Reading a nanobody interface, side chain by side chain

The target is a polymerase beta nucleotidyltransferase domain-containing protein from Clostridiaceae: MKDKIKNILNVHGIDVCFLFGSYGTSRFNEDSDIDIAILGDIDFLDTLPLLEKLEDELKREVDLIKADEVYPIIQLAIAHRCDIVFCKDNKKLQSFLLKSKKWYEEEYRFWKKCYAAEY

The starting binder is a nanobody (VHH): QVQLVETGGGLVQPGGSLRLSCTASGFTFSYYKMHWVRQAPGKGLEWLSSISFRGKFTSYADSVKGRFTISRDNAKNTLYLQMNSLQPDDTAVYFCARGASLGLRFAMDYWGQGTQVTVSS

Co-folded model of the target and the binder:
């Protein structure tokens, strides 16, 4: 699976590619979507032909998101798992991981203490 | 200007059927994942169904699986919801919504005004 994703998404404007969500977990099944997060400056319209190829190759719906443009809790989930398909820009990768770790240490831990409860 | 307009709601007896339509304008319909969501009186929003931008993949909430069918016609810029075996608990305002670009699975950026479906004997 990762090799197919890499072959399709390794284009100009996509510098880092992660898997997240249920793939690689016990909840993953034949009906599960493939959740992909990217870092890069690719425009929405340029992603549509890539999504068509991914759907055709993987025979599944693919959700493609920009890793740094989603809610912080989702960014943390992506960074914590750190399931990399490919990385063409290690500085972007490390910057994303550092920002998410800082958010966890300074904001999420405080928020969680204030509202109690479990992970 | 993005517009989504739902039609086809109305009053129907239990066990009956309705077909909802959502006509899209102001954007390229075939580029976007689409959703149906409902809101029953005094309740929150309930996601019902989604369809991928080419129509190849669909998903349904357990509450409607087997009774409702989502479809789209990209040549007509129209989203559909065929609703069968309707029950009083299906009474709600039904909305179509556009999936956000490069967003989360259930992220929705534009909504229609909704169409009322009432299931009553």
């Amino acid at each position: 699976m990762k090799d197919k994703i890499k072959n399709i998404l390794n284009v100009h404007g996509i510098d880092v590619c992660f898997l997240f969500g249920s793939y690689g977990t016990s909840r993953f099944n034949e009906d599960s979507d493939i959740d992909i997060a990217i870092l890069g400056d690719i425009d929405f319209l340029d992603t549509l032909p890539l999504l068509e190829k991914l759907e055709d190759e993987l025979k599944r719906e693919v959700d493609l998101i920009k890793a740094d443009e989603v809610y912080p809790i989702i960014q943390l989930a992506i960074a914590h798992r750190c399931d990399i398909v490919f990385c063409k820009d290690n500085k972007k990768l490390q910057s994303f991981l550092l920002k998410s770790k800082k958010w966890y240490e300074e904001e999420y831990r405080f928020w969680k203490k204030c509202y109690a409860a479990e992970y | 200007q993005v517009q989504l307009v739902e039609t086809g709601g109305g009053l129907v007896q239990p066990g009956g059927s309705l077909r909802l339509s959502c006509t899209a304008s102001g954007f390229t319909f075939s580029y976007y994942k689409m959703h149906w969501v409902r809101q029953a009186p005094g309740k929150g929003l309930e996601w019902l169904s989604s369809i991928s931008f080419r129509g190849k993949f669909t998903s349904y909430a357990d509450s409607v699986k087997g009774r409702f069918t989502i479809s789209r016609d990209n040549a007509k810029n129209t989203l559909y919801l065929q609703m069968n075996s309707l029950q009083p608990d299906d009474t709600a305002v039904y909305f179509c919504a556009r999936g956000a670009s490069l967003g989360l699975r259930f992220a929705m950026d534009y909504w229609g005004q909704g169409t009322q479906v009432t299931v009553s004997s």

The site combines a hydrophobic helical patch (target F44, L45, L48 and L51), acidic helical residues (E52, E55 and D56), and loops and strands that include D33, D35 and K59 through K66. Numbering runs sequentially along each chain, with no antibody scheme. All structures and outcomes here are predictions from a structural model, plausible but untested by experiment.

Every change is made in the binder. Each variant is built from and compared with the baseline, the best design so far, and its changes are dropped unless it takes over that role.

We begin with Y to L at position 31, Y to V at position 32 and L to Y at position 104, a set the calculation disfavors. In the baseline, both CDR1 tyrosines rest on target F44, and Y31 also reaches target L45 and L48, while L104 in CDR3 only grazes the surface. The variant has no reliable placement, perhaps because smaller side chains cover the hydrophobic patch less well.

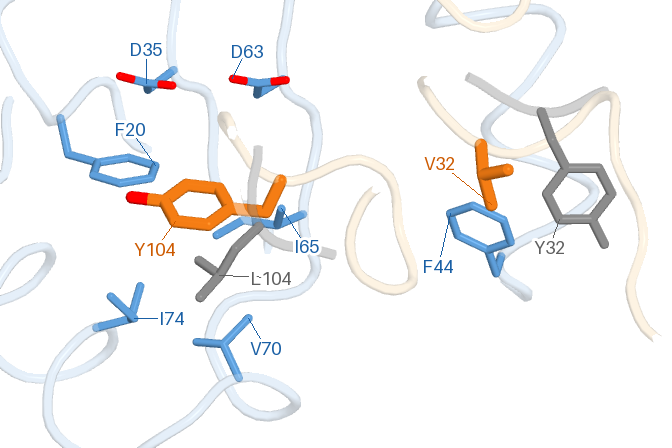
L to Y at position 104 and Y to V at position 32 near target F44, V70 and I74, with old side chains gray, new ones orange and target residues blue. Only one of the repeated predictions is pictured each time, with dashes for its possible hydrogen bonds; some don't hold up in repeat predictions, and the text doesn't count them.

T to K at position 58 with G to Y at position 103 is predicted to be harmful. Binder T58 has no consistent partner, and G103 just brushes target I65. A bulky ring replacing glycine could crowd or reshape CDR3, but the new pose is too uncertain to tell.

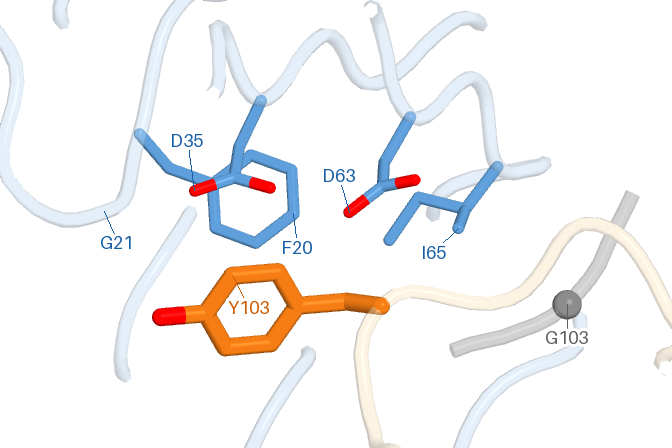
G to Y at position 103, overlaid on the baseline pose, near target F20, D63 and I65.

With Y to L at position 32, R to A at position 54 and F to W at position 57, the modelled interface deteriorates. Binder R54, in CDR2, forms salt bridges with target E55 and D56, lies against E52 and hydrogen-bonds to its backbone. Alanine cannot supply those polar interactions. Still, two contacting aromatics change as well, so the lack of a settled pose cannot be pinned on one position.

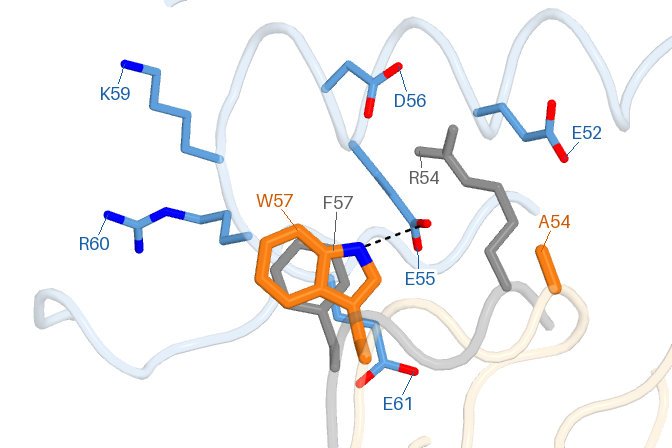
F to W at position 57 and R to A at position 54, with target E52, E55, D56 and K59 through E61.

Y to Q at position 32, alone, is predicted to be damaging. The tyrosine's partner is target F44, and with glutamine the model cannot place the binder confidently. A flexible polar amide is probably a poor substitute for one ring resting on another.

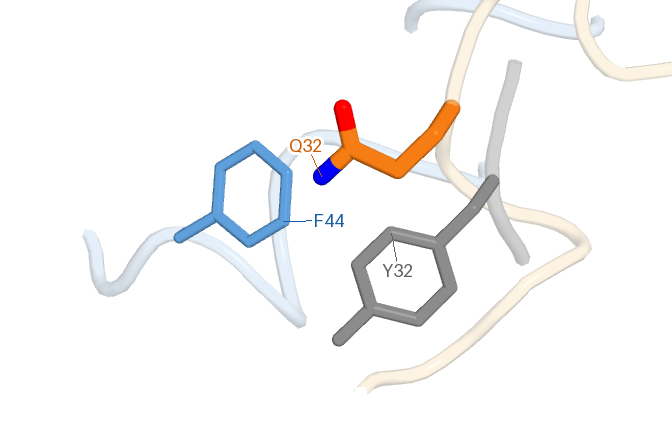
Y to Q at position 32 beside target F44.

R to K at position 54 is disfavored by the calculation. Lysine keeps the positive charge that suits target E55 and D56, yet no dependable pose emerges. Charge alone seems insufficient: arginine's broad guanidinium group can donate hydrogen bonds in several directions across a wider span.

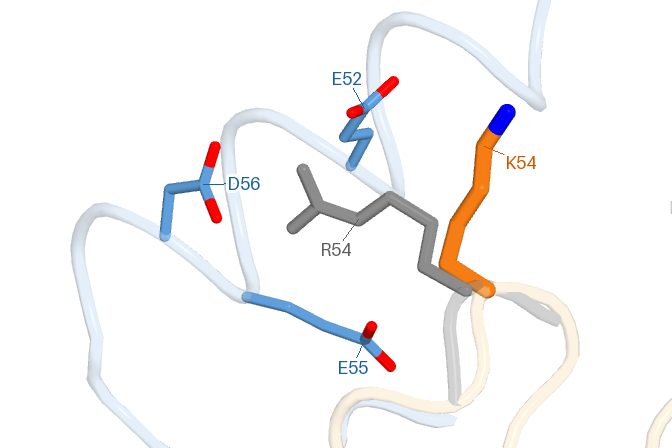
R to K at position 54 with target E52, E55 and D56.

R to A at position 54 with F to Q at position 57 is predicted to be severely damaging. Binder F57 lies across target E55, K59, R60 and E61, charged residues whose carbon stems can support a ring. Removing both that ring and the arginine's salt bridges plausibly strips CDR2 of much of its hold, and the complex is left ill-defined.

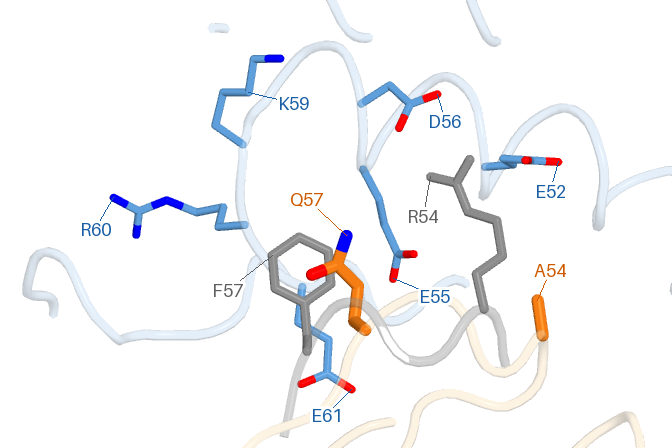
F to Q at position 57 and R to A at position 54 near target E55, D56, R60 and E61.

The modelled interface deteriorates with F to Y at position 53, G to Y at position 103 and F to Y at position 106. Binder F53 sits against target L51 and E52, whereas G103 hardly touches the target and F106 has no stable contact. An added hydroxyl may be unwelcome beside leucine, though the unresolved pose leaves the cause open.

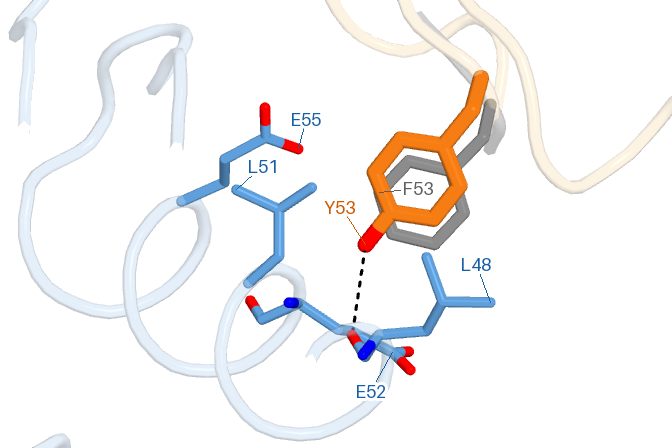
F to Y at position 53 among target L48, L51, E52 and E55.

F to S at position 53 is predicted to be harmful. Small, polar serine cannot match the ring's surface against target L51 and E52, and the binder's placement becomes doubtful. This single change suggests that hydrophobic bulk matters here.

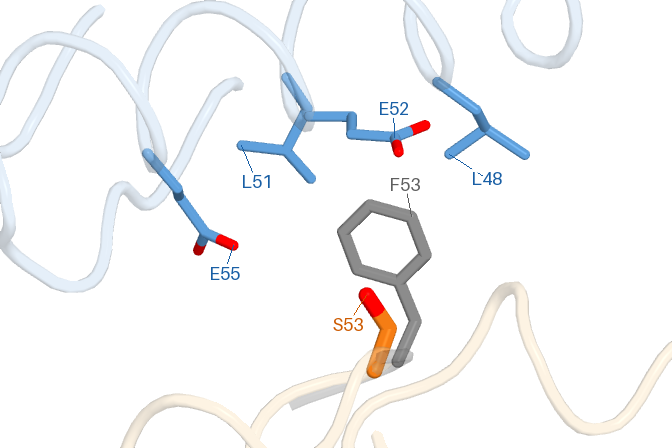
F to S at position 53 with target L48, L51, E52 and E55.

R to N at position 54, L to Y at position 102 and G to Y at position 103 are together disfavored by the calculation. Asparagine lacks the charge and reach that arginine brings to the acidic helix, and tyrosine may not fit where leucine meets target L64 and K66. There is no trustworthy pose to separate these explanations.

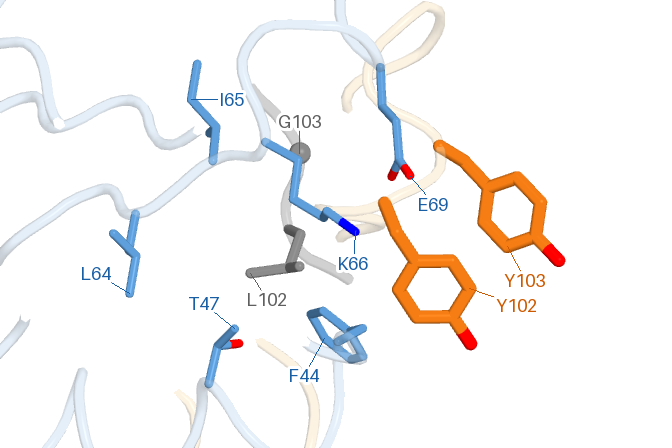
L to Y at position 102 and G to Y at position 103 near target F44, L64, I65 and K66.

With L to D at position 102 and G to D at position 103, the modelled interface deteriorates sharply, and no clear arrangement remains. The leucine's packing against target L64 and K66 is given up for adjacent negative charges, which are probably costly to bury and may be repelled by this acidic site.

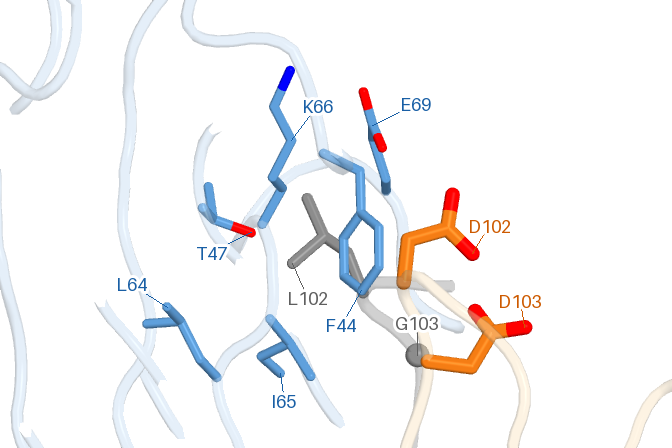
L to D at position 102 and G to D at position 103 near target L64, I65, K66 and E69.

F to Q at position 57 with S to F at position 101 is strongly disfavored by the calculation. The variant gives up the ring spanning target E55 and K59 through E61, and adds one where serine meets target F44. It finds no convincing pose, which could reflect lost packing, new crowding or both.

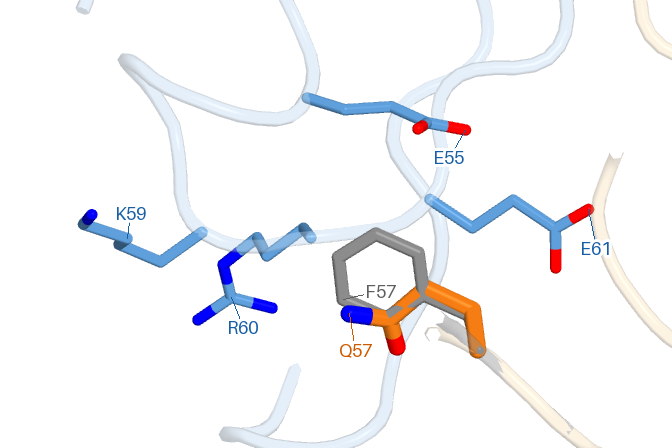
F to Q at position 57, overlaid on the baseline pose, with target E55, K59, R60 and E61.

K to L at position 56 is predicted to be advantageous, and this variant becomes the baseline. The lysine forms a salt bridge with target D56, while the leucine merely skims target E55, so these contacts do not explain the gain. Possibly the bridge adds little when binder R54 already engages the same aspartate.

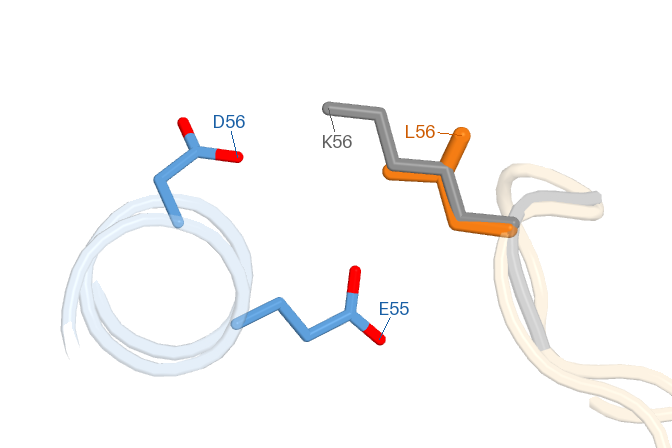
K to L at position 56 beside target E55 and D56.

F to N at position 53 with L to Y at position 102 is predicted to be damaging. In this baseline F53 covers target L48, L51 and E52, but asparagine only brushes E52 and E55. The tyrosine trades leucine's packing on target K66 for glancing contacts. Binder Y31, S52 and L104 also lose their packing on target F44, E61 and V70 respectively, suggesting a wider loosening.

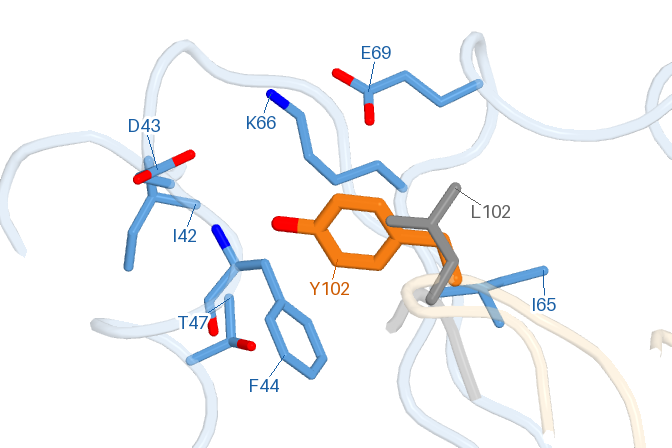
L to Y at position 102 near target F44, T47, I65, K66 and E69.

With S to P at position 101, G to S at position 103 and L to R at position 104, the modelled interface improves, and all three join L56 in the baseline. Proline keeps the contact with target F44, while S103 and R104 touch only lightly around target D63 and I65. Position 104 no longer rests on target V70, and binder K33 loses its salt bridge to target D63.

The unchanged binder L102, however, now nestles against target F44, T47, L64 and K66, with a backbone-to-backbone hydrogen bond to K66. Proline may stiffen CDR3 in a useful shape, but none of the three changes can be credited separately.

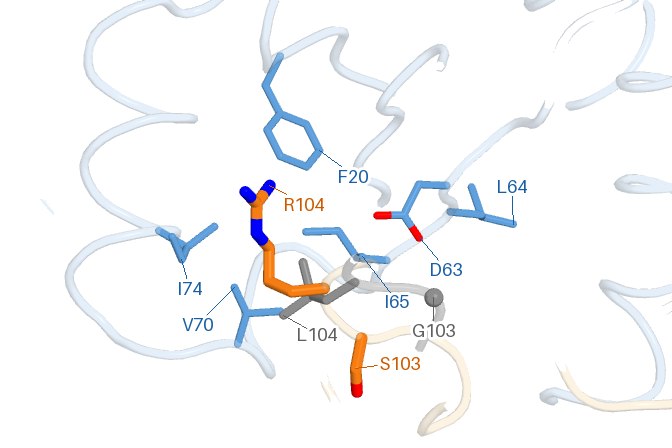
L to R at position 104 and G to S at position 103 near target F20, D63, I65 and V70.

R to S at position 54, L to D at position 56 and L to V at position 102 are predicted to be very harmful together. Serine forfeits the salt bridges to target E55 and D56, aspartate brings a like charge near them, and valine shortens a well-packed side chain. Any of these could explain why the binder no longer settles into place.

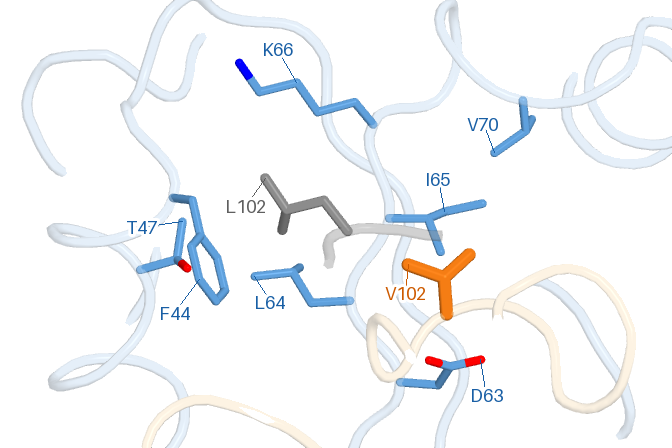
L to V at position 102, overlaid on the baseline pose, with target F44, T47, L64 and K66.

R to Y at position 54, F to K at position 57 and L to N at position 102 are heavily disfavored by the calculation. The variant loses the charge facing target E55 and D56, the ring over K59 through E61, and the hydrophobic side chain against F44 and L64. With CDR2 and CDR3 both likely compromised, its pose is uncertain.

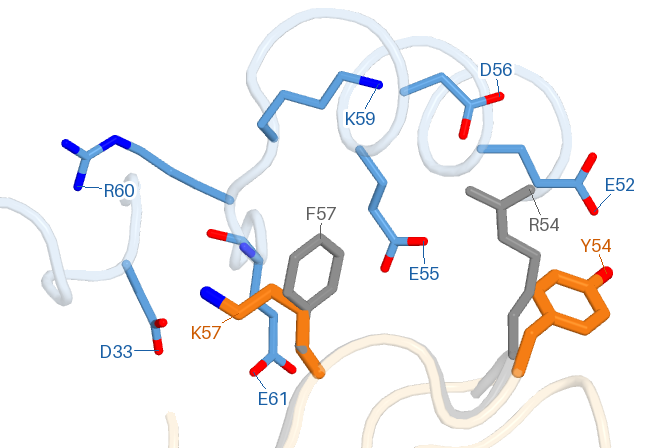
F to K at position 57 and R to Y at position 54, overlaid on the baseline pose, near target E52, E55, D56 and E61.

R to K at position 54, now made in the current baseline, is predicted to be highly damaging. Again lysine yields no reliable pose where arginine engages target E52, E55 and D56. Seeing this in two backgrounds strengthens the inference that arginine's shape and hydrogen bonding matter.

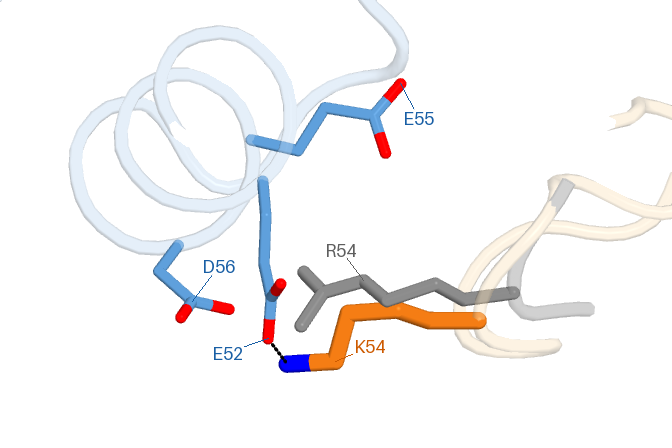
R to K at position 54 beside target E52, E55 and D56.

With S to R at position 103, the modelled interface deteriorates. Serine lightly touches target D63, L64 and I65, whereas arginine only grazes V70 and gains no salt bridge. A small, neutral residue seems to suit this position, in keeping with the earlier variants carrying tyrosine or aspartate here.

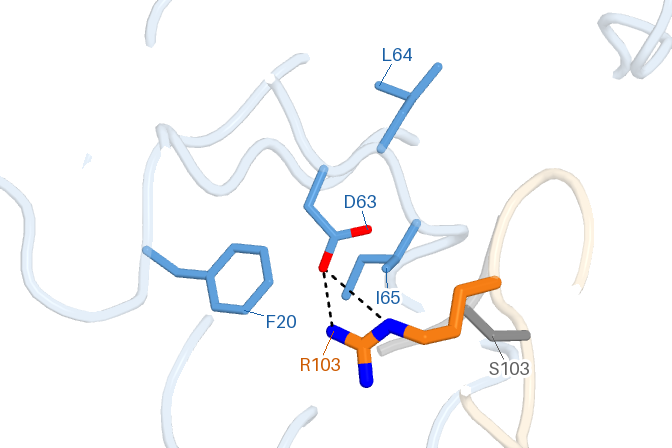
S to R at position 103 near target F20, D63, L64 and I65.

R to G at position 104 with R to K at position 105 is favored by the calculation, and both changes are kept. Position 104 has only faint contacts before and after. K105 preserves the salt bridges to target D33 and D35 and the backbone hydrogen bond to D63, while its packing shifts from D33 to D63. Shedding a large, little-used side chain may help the loop settle, but such similar contacts offer no firm explanation.

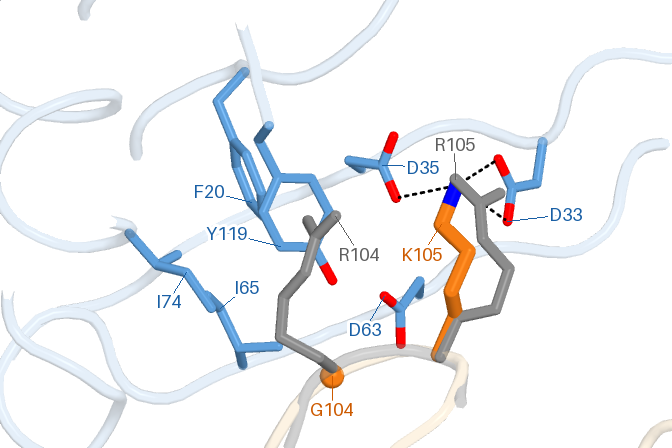
R to K at position 105 and R to G at position 104 with target D33, D35, D63 and I65.

That variant is the best overall. It differs from the start by carrying L56, P101, S103, G104 and K105, is strongly favored over it by the calculation, and has a confidently modelled interface.

Its sequence is: QVQLVETGGGLVQPGGSLRLSCTASGFTFSYYKMHWVRQAPGKGLEWLSSISFRGLFTSYADSVKGRFTISRDNAKNTLYLQMNSLQPDDTAVYFCARGAPLSGKFAMDYWGQGTQVTVSS

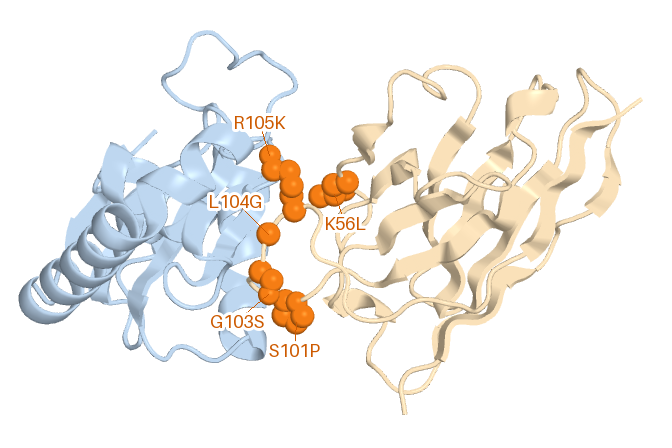
The whole final complex, with the target pale blue, the binder pale orange and side chains that differ from the start as orange spheres.

Against this target, the predictions favor aromatic cover for the hydrophobic helix, with binder Y31 and Y32 on target F44 and binder F53 on target L48 and L51. They favor arginine specifically at position 54, facing target E52, E55 and D56. Single changes support the choices at 32, 53 and 54. The ring at 57 and the leucine at 102 also appear to carry the interface, although they, like Y31, are only changed in combinations.

Elsewhere, the favored design meets acids with lysines, pairing binder K33 with target E61 and binder K105 with target D33 and D35. It has proline at 101 against target F44 and small, neutral residues at 103 and 104. Positive charge is not predicted to help everywhere, since leucine outranks lysine at 56 and serine outranks arginine at 103. The predictions argue against replacing R54 or exchanging the contacting rings for polar side chains and, more tentatively, against bulk at 103 or new acidic residues at 56, 102 and 103.